# Tuning a nanobody against a Protochlamydia methyltransferase

A tyrosine on a strand of the target sits amid the starting nanobody's contacts, with side chains from two binding loops resting against it. The target is a putative ribosomal protein L11 methyltransferase from Protochlamydia, possibly one domain of it. Every structure here is computed, and every binding outcome is inferred from those structures rather than measured.

Target sequence: MKEFYRLSFQNKLSLEEAWQELEMAGLELAYGEEEDDKVILYLYLNSSEEICSYSWIDTYEKTTLSPIDWEAQWASHGLDFHDGAVHVSFEAYGKEAKSIMLKPGPGFGDLSHPTTHLVLRLMARFINGQSIVDIGSGSGVLSLAAIAMGASFAYGIDIDPAAIEHAVQNAAFNQMDASCHFCLPGDFQFNSLDAPLIVMNMISSEQQVAWESLPILHALPGLRLVSGIRQEEREAYMNQVKSWGWTLKEEIEQDGWLGFCFTSAS

Starting nanobody: QVQLVESGGGLVQPRGSLRLSCAASGFRLRFAITSWYRQAPGKEREMVSTIIGSGDTTNYSDSVKGRFTISRDNAKNTVYLHMNSLKPEDTAVYYCNAMLPSRNPWGQGTQVTVSS

Folding the sequences together gives this model.
Amino acid sequence: MKEFYRLSFQNKLSLEEAWQELEMAGLELAYGEEEDDKVILYLYLNSSEEICSYSWIDTYEKTTLSPIDWEAQWASHGLDFHDGAVHVSFEAYGKEAKSIMLKPGPGFGDLSHPTTHLVLRLMARFINGQSIVDIGSGSGVLSLAAIAMGASFAYGIDIDPAAIEHAVQNAAFNQMDASCHFCLPGDFQFNSLDAPLIVMNMISSEQQVAWESLPILHALPGLRLVSGIRQEEREAYMNQVKSWGWTLKEEIEQDGWLGFCFTSAS
Amino acid sequence: QVQLVESGGGLVQPRGSLRLSCAASGFRLRFAITSWYRQAPGKEREMVSTIIGSGDTTNYSDSVKGRFTISRDNAKNTVYLHMNSLKPEDTAVYYCNAMLPSRNPWGQGTQVTVSS
């Protein structure tokens, strides 16, 4: 019945003060953090009306994942969860006997989401022995899937240190730690990659930020496999891609979401 | 700057009891989700138990339900794992993990050995 919410504010209460106020109101608080004067706090609510009267909250939003309910949420999405891990088979993508296992954690995304399926479908078509760069790697699912699909090496990039730690653990769990490397954008180094396949599954506003933080990858010649774009965003997104000098190679759709393969000929 | 240090591991007889401690520095456990994981020889690391920041919600793996209890002392900034009715299959290195919105520190682990 309760839903999981993320709320944030800046230059208002301290985390201690906000925590105490919400706790005195009887709310169930999960975790929170304060850095400089910005506070982020996660809690369980029956509805947003329980917090809408607090004038010091700048933003709040419902989230689909609760850290406590990882196992239940994975099971409710029809994922193959057993022995403390989600087992992901690539049979649906023509990769029989290839699978990976993912443990729950802070970098975990929604593995059943159409955008994940779209990018996996594109990966199955275009991976052929090359290295890959997984921008917004999260739990490492796309990096590990790439190795299982025949990539020679996977580089995962994420802004969240907790997601990086989670992805490293997943790589070790699959005995792929020698074939994967995960890091922050500022720590990413590559001396030379022979036409790597770039993979990105994120919404359009996040894509813009990611490309701005990784200009070398943005300009790199080769293929990009991209998902996270809604049908109604298509025209604006294609105009932006055209301004980058990319050309469309393939487009697929699932449940109102789009996946693309673009080529950049620098 | 943030650190977790486990302690309390050791050798124990079957059906015995043990209490593990996880002391945090650099942050407050009352604002974190804290978990115990374990890794047995030749096996993958697995979740054992979790407690949220407010302390109202706990979770346990099926293999330890009814035998293990997680608790937290906010004044000491320490999380405990109370282990009862220990079995040889509980033999593992036990790790403490804390989750914050931007950080996810781990401890170095403490060895628990249940004699067979």

Numbering runs sequentially along each chain, with no antibody scheme. That tyrosine is the target's Y31. The binder's CDR1 loop reaches a helix bearing the target's L15, E16, W19 and E23, CDR2 pairs with the target's backbone at L29 and A30, and CDR3 meets the strand from Y31 to E33. Each candidate is made from, and compared with, the best design so far, called the template.

## G55L and M99L

G55L and M99L render the binder stickier toward the target in the prediction. In CDR2, glycine has no steady contact, whereas leucine lies against the target's E28. In CDR3, L99 keeps methionine's contact with the target's Y31 but gives up P67. The pose shifts: the binder's T57 loses its hydrogen bond to E28, while its framework gains contacts with the target's W70, T115 and M202. The added packing may help, though neither swap earns credit alone. This candidate becomes the template.

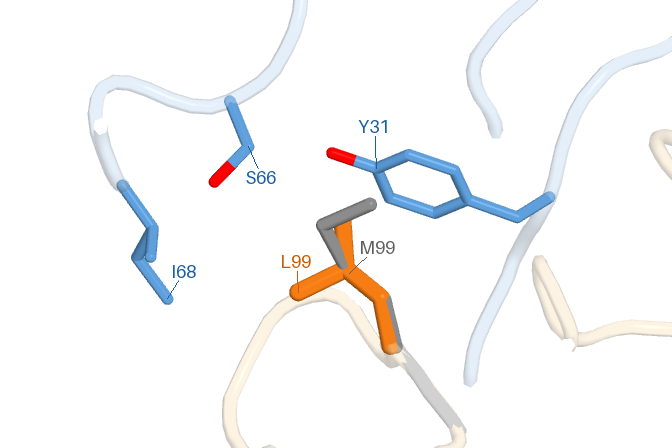
M99L near target Y31, S66 and I68, with the old binder laid onto the new pose, the old side chain gray, the new one orange and target residues blue. Here and below, any dashes link polar atoms that lie close in one sampled model; the description keeps to bonds found in a majority of the models.

## R28T and L55R

R28T with L55R is predicted to be roughly binding-neutral. CDR1 position 28 has no steady contact either way. R55 retains packing on the target's E28, adding a salt bridge to it and a hydrogen bond to the G26 backbone. Nearness to the target's positive K2 and lost framework contacts may offset those gains. The template stays.

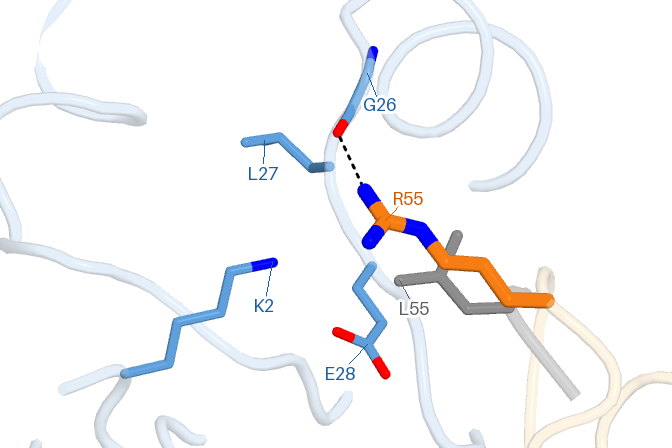
L55R beside target K2, G26, L27 and E28.

## F31Y and L55G

Carrying F31Y and L55G, the binder is expected to bind far worse than the template. Its F31 nestles against the target's L15, E16 and W19. Tyrosine keeps the backbone bond to G32 but loses E16, and glycine abandons E28. The pose shifts, breaking the binder's R30 salt bridge to E16. An awkward hydroxyl, the missing leucine or both could be responsible.

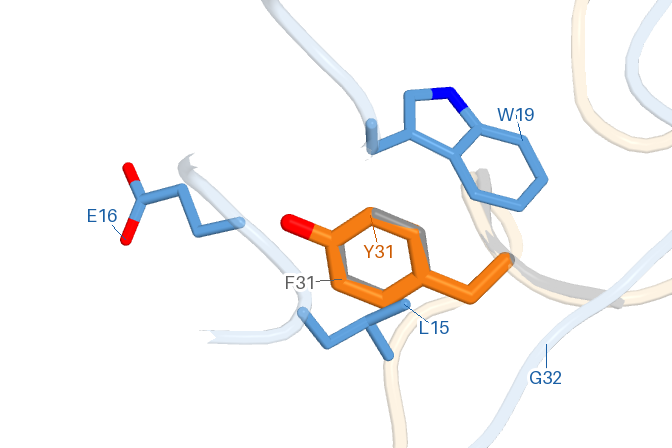
F31Y among target L15, E16, W19 and G32, with the old binder laid onto the new pose.

## I33F and L100K

Calculations indicate that I33F with L100K is about neutral toward complex formation. In CDR1, phenylalanine meets the same target residues as isoleucine, Y31 and L65. In CDR3, lysine replaces a glancing contact with a salt bridge to the target's E33, but the binder's R103 loses its own bridge there. One positive partner seems simply to displace another, and the template is unchanged.

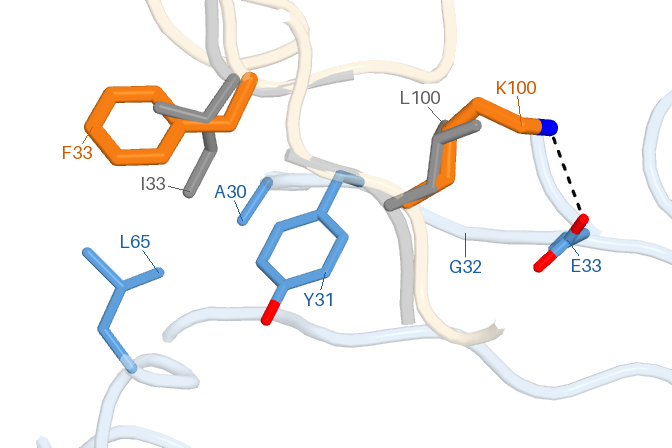
I33F and L100K near target A30, Y31, G32, E33 and L65.

## I52P and R103K

Here I52P and R103K sharply lower predicted binding. Lysine preserves CDR3's salt bridge to the target's E33, but proline loses CDR2's packing on A30. The pose shifts and framework contacts fall away. Proline's rigid ring may distort the neighboring backbone pairing, although its effect is not isolated.

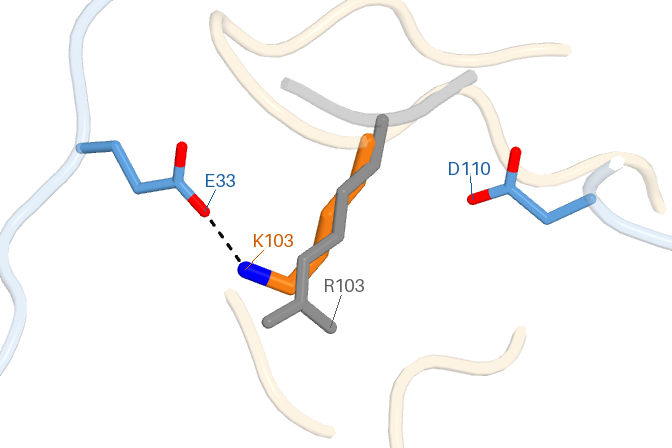
R103K with target E33 and D110, the old binder laid onto the new pose.

## R30H

The computed effect of R30H on binding is unfavorable. This CDR1 arginine bridges the target's E16 and E23, whereas histidine packs against and hydrogen-bonds to W19. The pose shifts, shedding framework contacts. Shorter and mostly uncharged, histidine probably cannot replace a side chain that serves two acids at once.

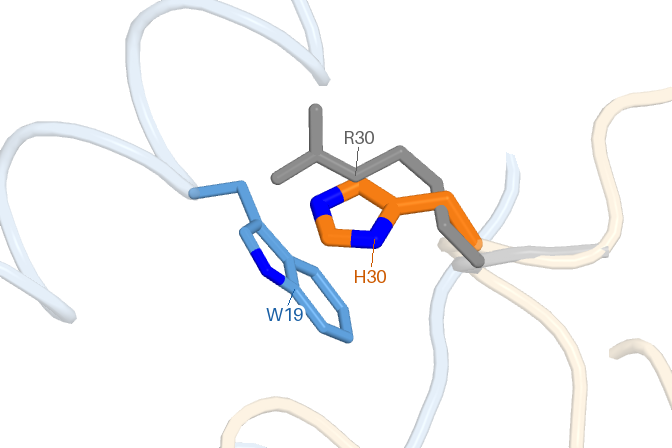
R30H beside target W19, with the old binder laid onto the new pose.

## L99R

L99R renders the modelled binder stickier toward the target. Leucine rests on the target's Y31, while arginine reaches the S66 loop, packing there and hydrogen-bonding to its backbone. The framework also gains hydrogen bonds to the target's H113 and R230. A long hydrogen-bond donor appears to suit this spot, and R99 enters the template.

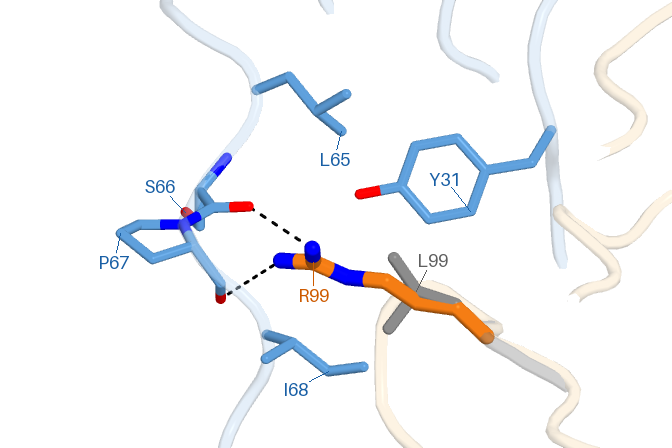
L99R near target Y31, L65, S66, P67 and I68.

## L55R and R99W

L55R with R99W is a predicted loss for binding. R55 again bridges to the target's E28 while approaching K2. Tryptophan forfeits the S66 backbone bond and only grazes the target's Y31. Since L55R appeared in a neutral pair earlier, W99 is the likelier cause.

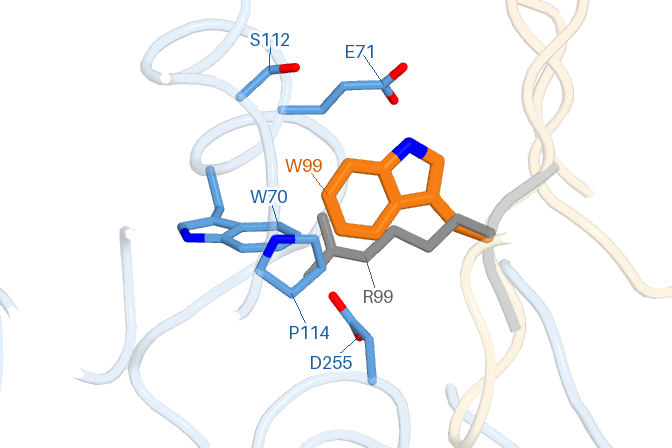
R99W with target W70, E71, S112, P114 and D255, the old binder laid onto the new pose.

## R28K and R99L

Carrying R28K and R99L, the binder is predicted to bind far worse than the template. K28 turns a marginal contact with the target's E16 into a salt bridge, but L99 trades the S66 bond for packing on Y31 and P67. Some framework packing also disappears. Undoing the helpful L99R plausibly explains part of the drop.

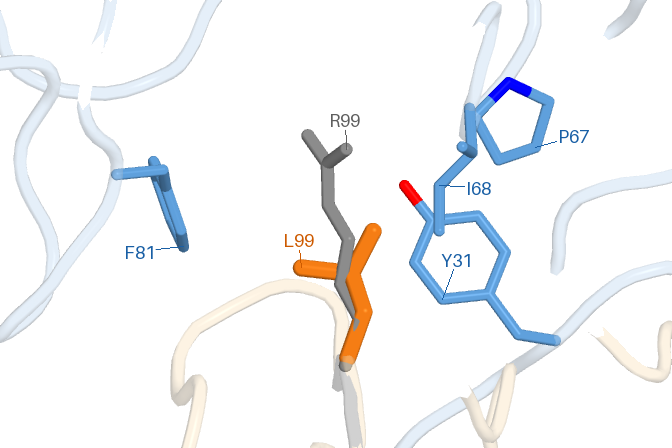
R99L with target Y31, P67, I68 and F81, the old binder laid onto the new pose.

## R99E and L100S

Calculations indicate that R99E with L100S strongly disfavors complex formation. No reliable pose emerges, so new contacts are unknown. Glutamate cannot donate arginine's hydrogen bond to the target's S66 backbone, and it brings negative charge to an acidic surface. Serine replaces a leucine that only brushes the strand.

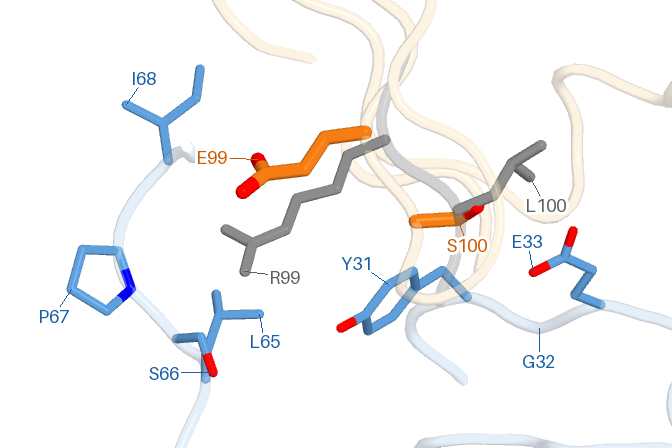
R99E and L100S laid onto the earlier pose, near target Y31 to E33 and L65 to I68.

## I52T and R99H

Here I52T and R99H greatly lower expected binding, and the model cannot place the binder confidently. Threonine may offer the target's A30 less nonpolar surface than isoleucine does, and histidine may fall short of S66. Their contributions cannot be separated.

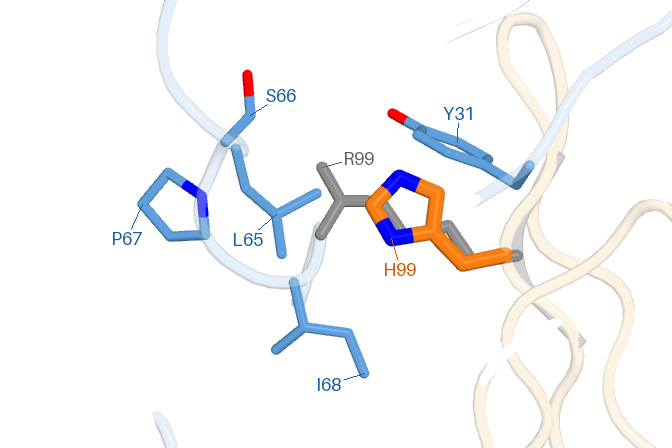
R99H laid onto the earlier pose, near target Y31 and L65 to I68.

## S54E and P101L

The predicted effect of S54E and P101L on binding is strongly unfavorable, with no trustworthy pose. The template's S54 hydrogen-bonds to the target's L29 backbone beside E23, which could repel a glutamate. Its P101 fits against the target's Y31, G32, E33, I40 and Y42, a seat leucine may fill poorly.

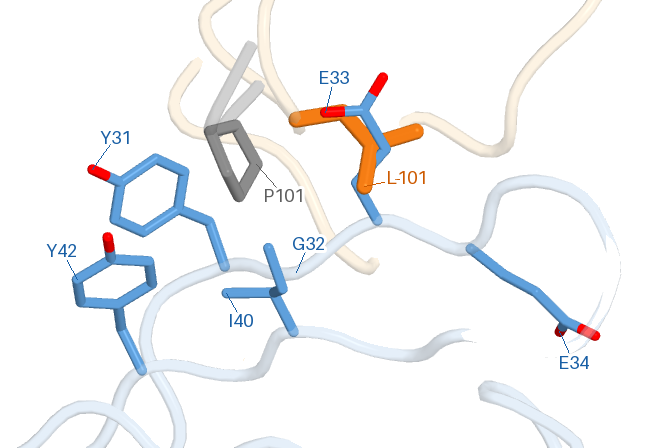
P101L laid onto the earlier pose, among target Y31 to E34, I40 and Y42.

## F31R and R103Y

F31R and R103Y render the binder far less sticky in the prediction, and its placement is uncertain. Arginine replaces the ring lying against the target's L15 and W19, while tyrosine removes the charge paired with E33. Either mismatch could be costly.

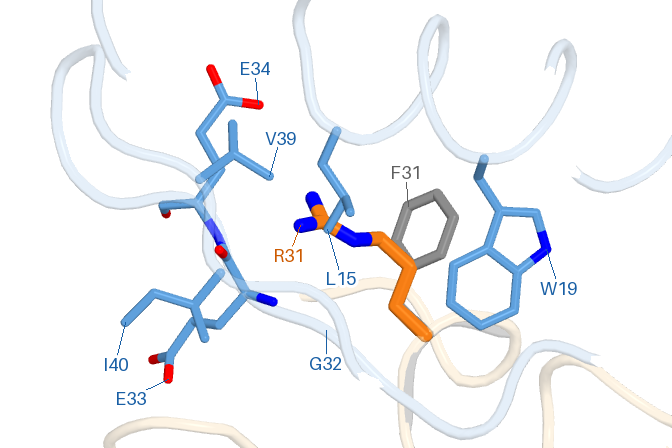
F31R laid onto the earlier pose, near target L15, W19, G32 to E34, V39 and I40.

## L55M and N104L

L55M with N104L is a computed gain for binding. Methionine keeps leucine's packing on the target's E28. In CDR3, asparagine scarcely reaches the target's I68, whereas leucine settles against both I68 and Q73. The binder's R99 adds contact with the target's Y31, though its Y37 leaves I68. The new nonpolar packing is a plausible cause, but the swaps are not tested separately. Both join the template.

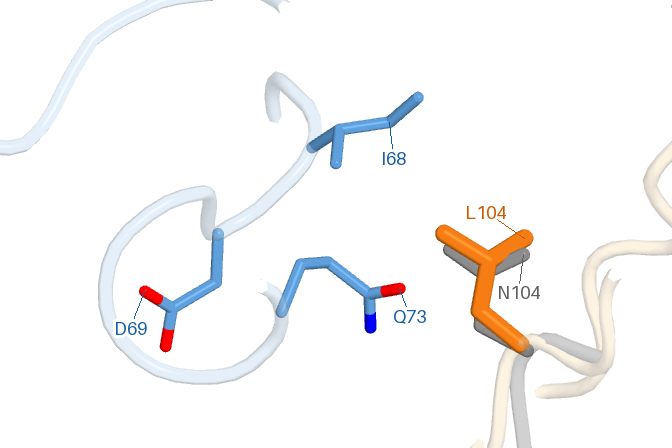
N104L beside target I68, D69 and Q73.

## P101S

Carrying P101S, the binder is expected to bind far worse than the template. Proline touches a broad patch of the target's sheet, while serine contacts only E33. It hydrogen-bonds there, but the binder's neighboring S102 loses its own bonds to E33. Proline probably both fills the seat and holds CDR3 in shape.

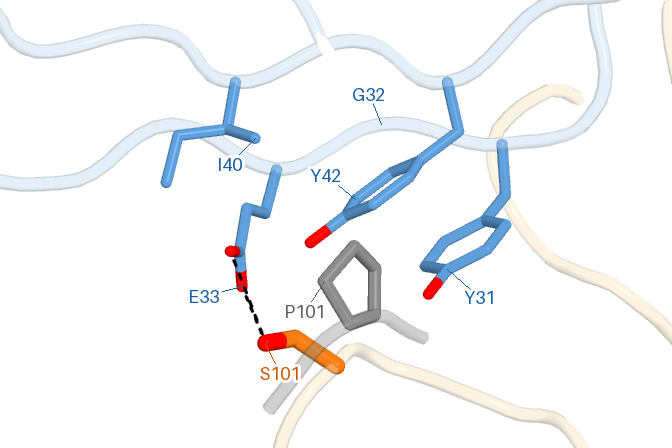
P101S among target Y31, G32, E33, I40 and Y42.

## S54D and S102F

Calculations indicate that S54D with S102F strongly disfavors complex formation, yielding no dependable pose. Aspartate would bring negative charge near the target's E23, and phenylalanine lacks the hydroxyl that S102 offers to E33. Either could contribute, and the template stands.

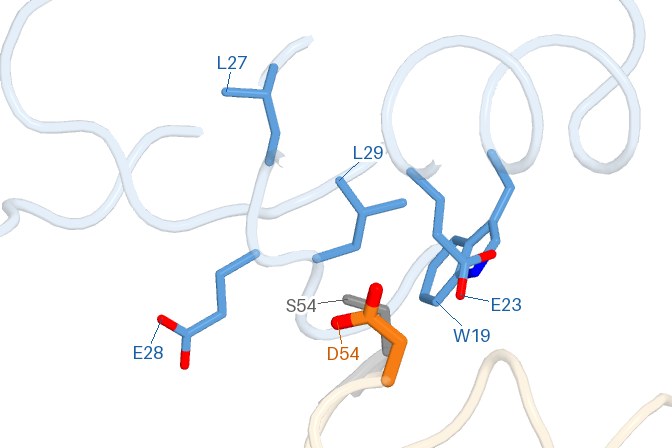
S54D laid onto the earlier pose, near target W19, E23, L27, E28 and L29.

## What the predictions favor

The best design carries G55M, M99R and N104L. It is predicted to bind far better than the start, with a confidently modelled interface.

Final sequence: QVQLVESGGGLVQPRGSLRLSCAASGFRLRFAITSWYRQAPGKEREMVSTIIGSMDTTNYSDSVKGRFTISRDNAKNTVYLHMNSLKPEDTAVYYCNARLPSRLPWGQGTQVTVSS

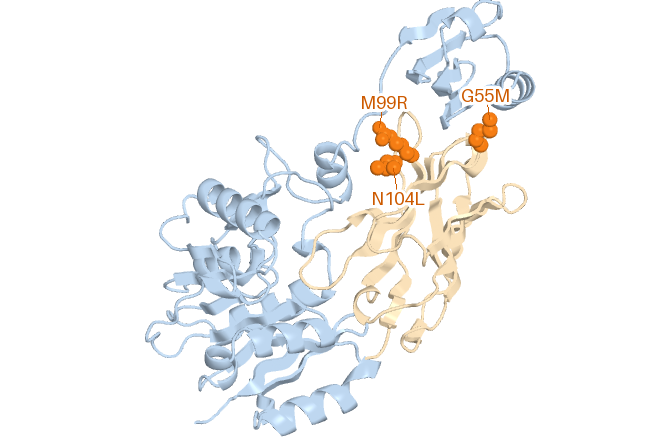
The final complex, with the target pale blue, the binder pale orange and side chains that differ from the start as orange spheres.

The predictions favor a binder that meets this target's acids with positive charge and its nonpolar patches with well-fitted side chains. Single swaps give the clearest guidance: arginine at binder position 30 for E16 and E23, arginine at 99 for the S66 backbone, and proline at 101 against the sheet around the target's Y31.

Paired swaps suggest, less firmly, keeping the binder's F31 against L15 and W19, I52 against A30, small polar serines at 54 and 102, and a positive partner for E33. They also favor leucine or methionine at 55 and leucine at 104. Framework packing by the binder's Y37 and P41 often recedes in weaker candidates and appears worth preserving.

The models argue against adding acids at binder positions 54 or 99, and against sacrificing established packing or backbone bonds. No candidate that adds a salt bridge improves predicted binding, so each new contact must be weighed against what it displaces.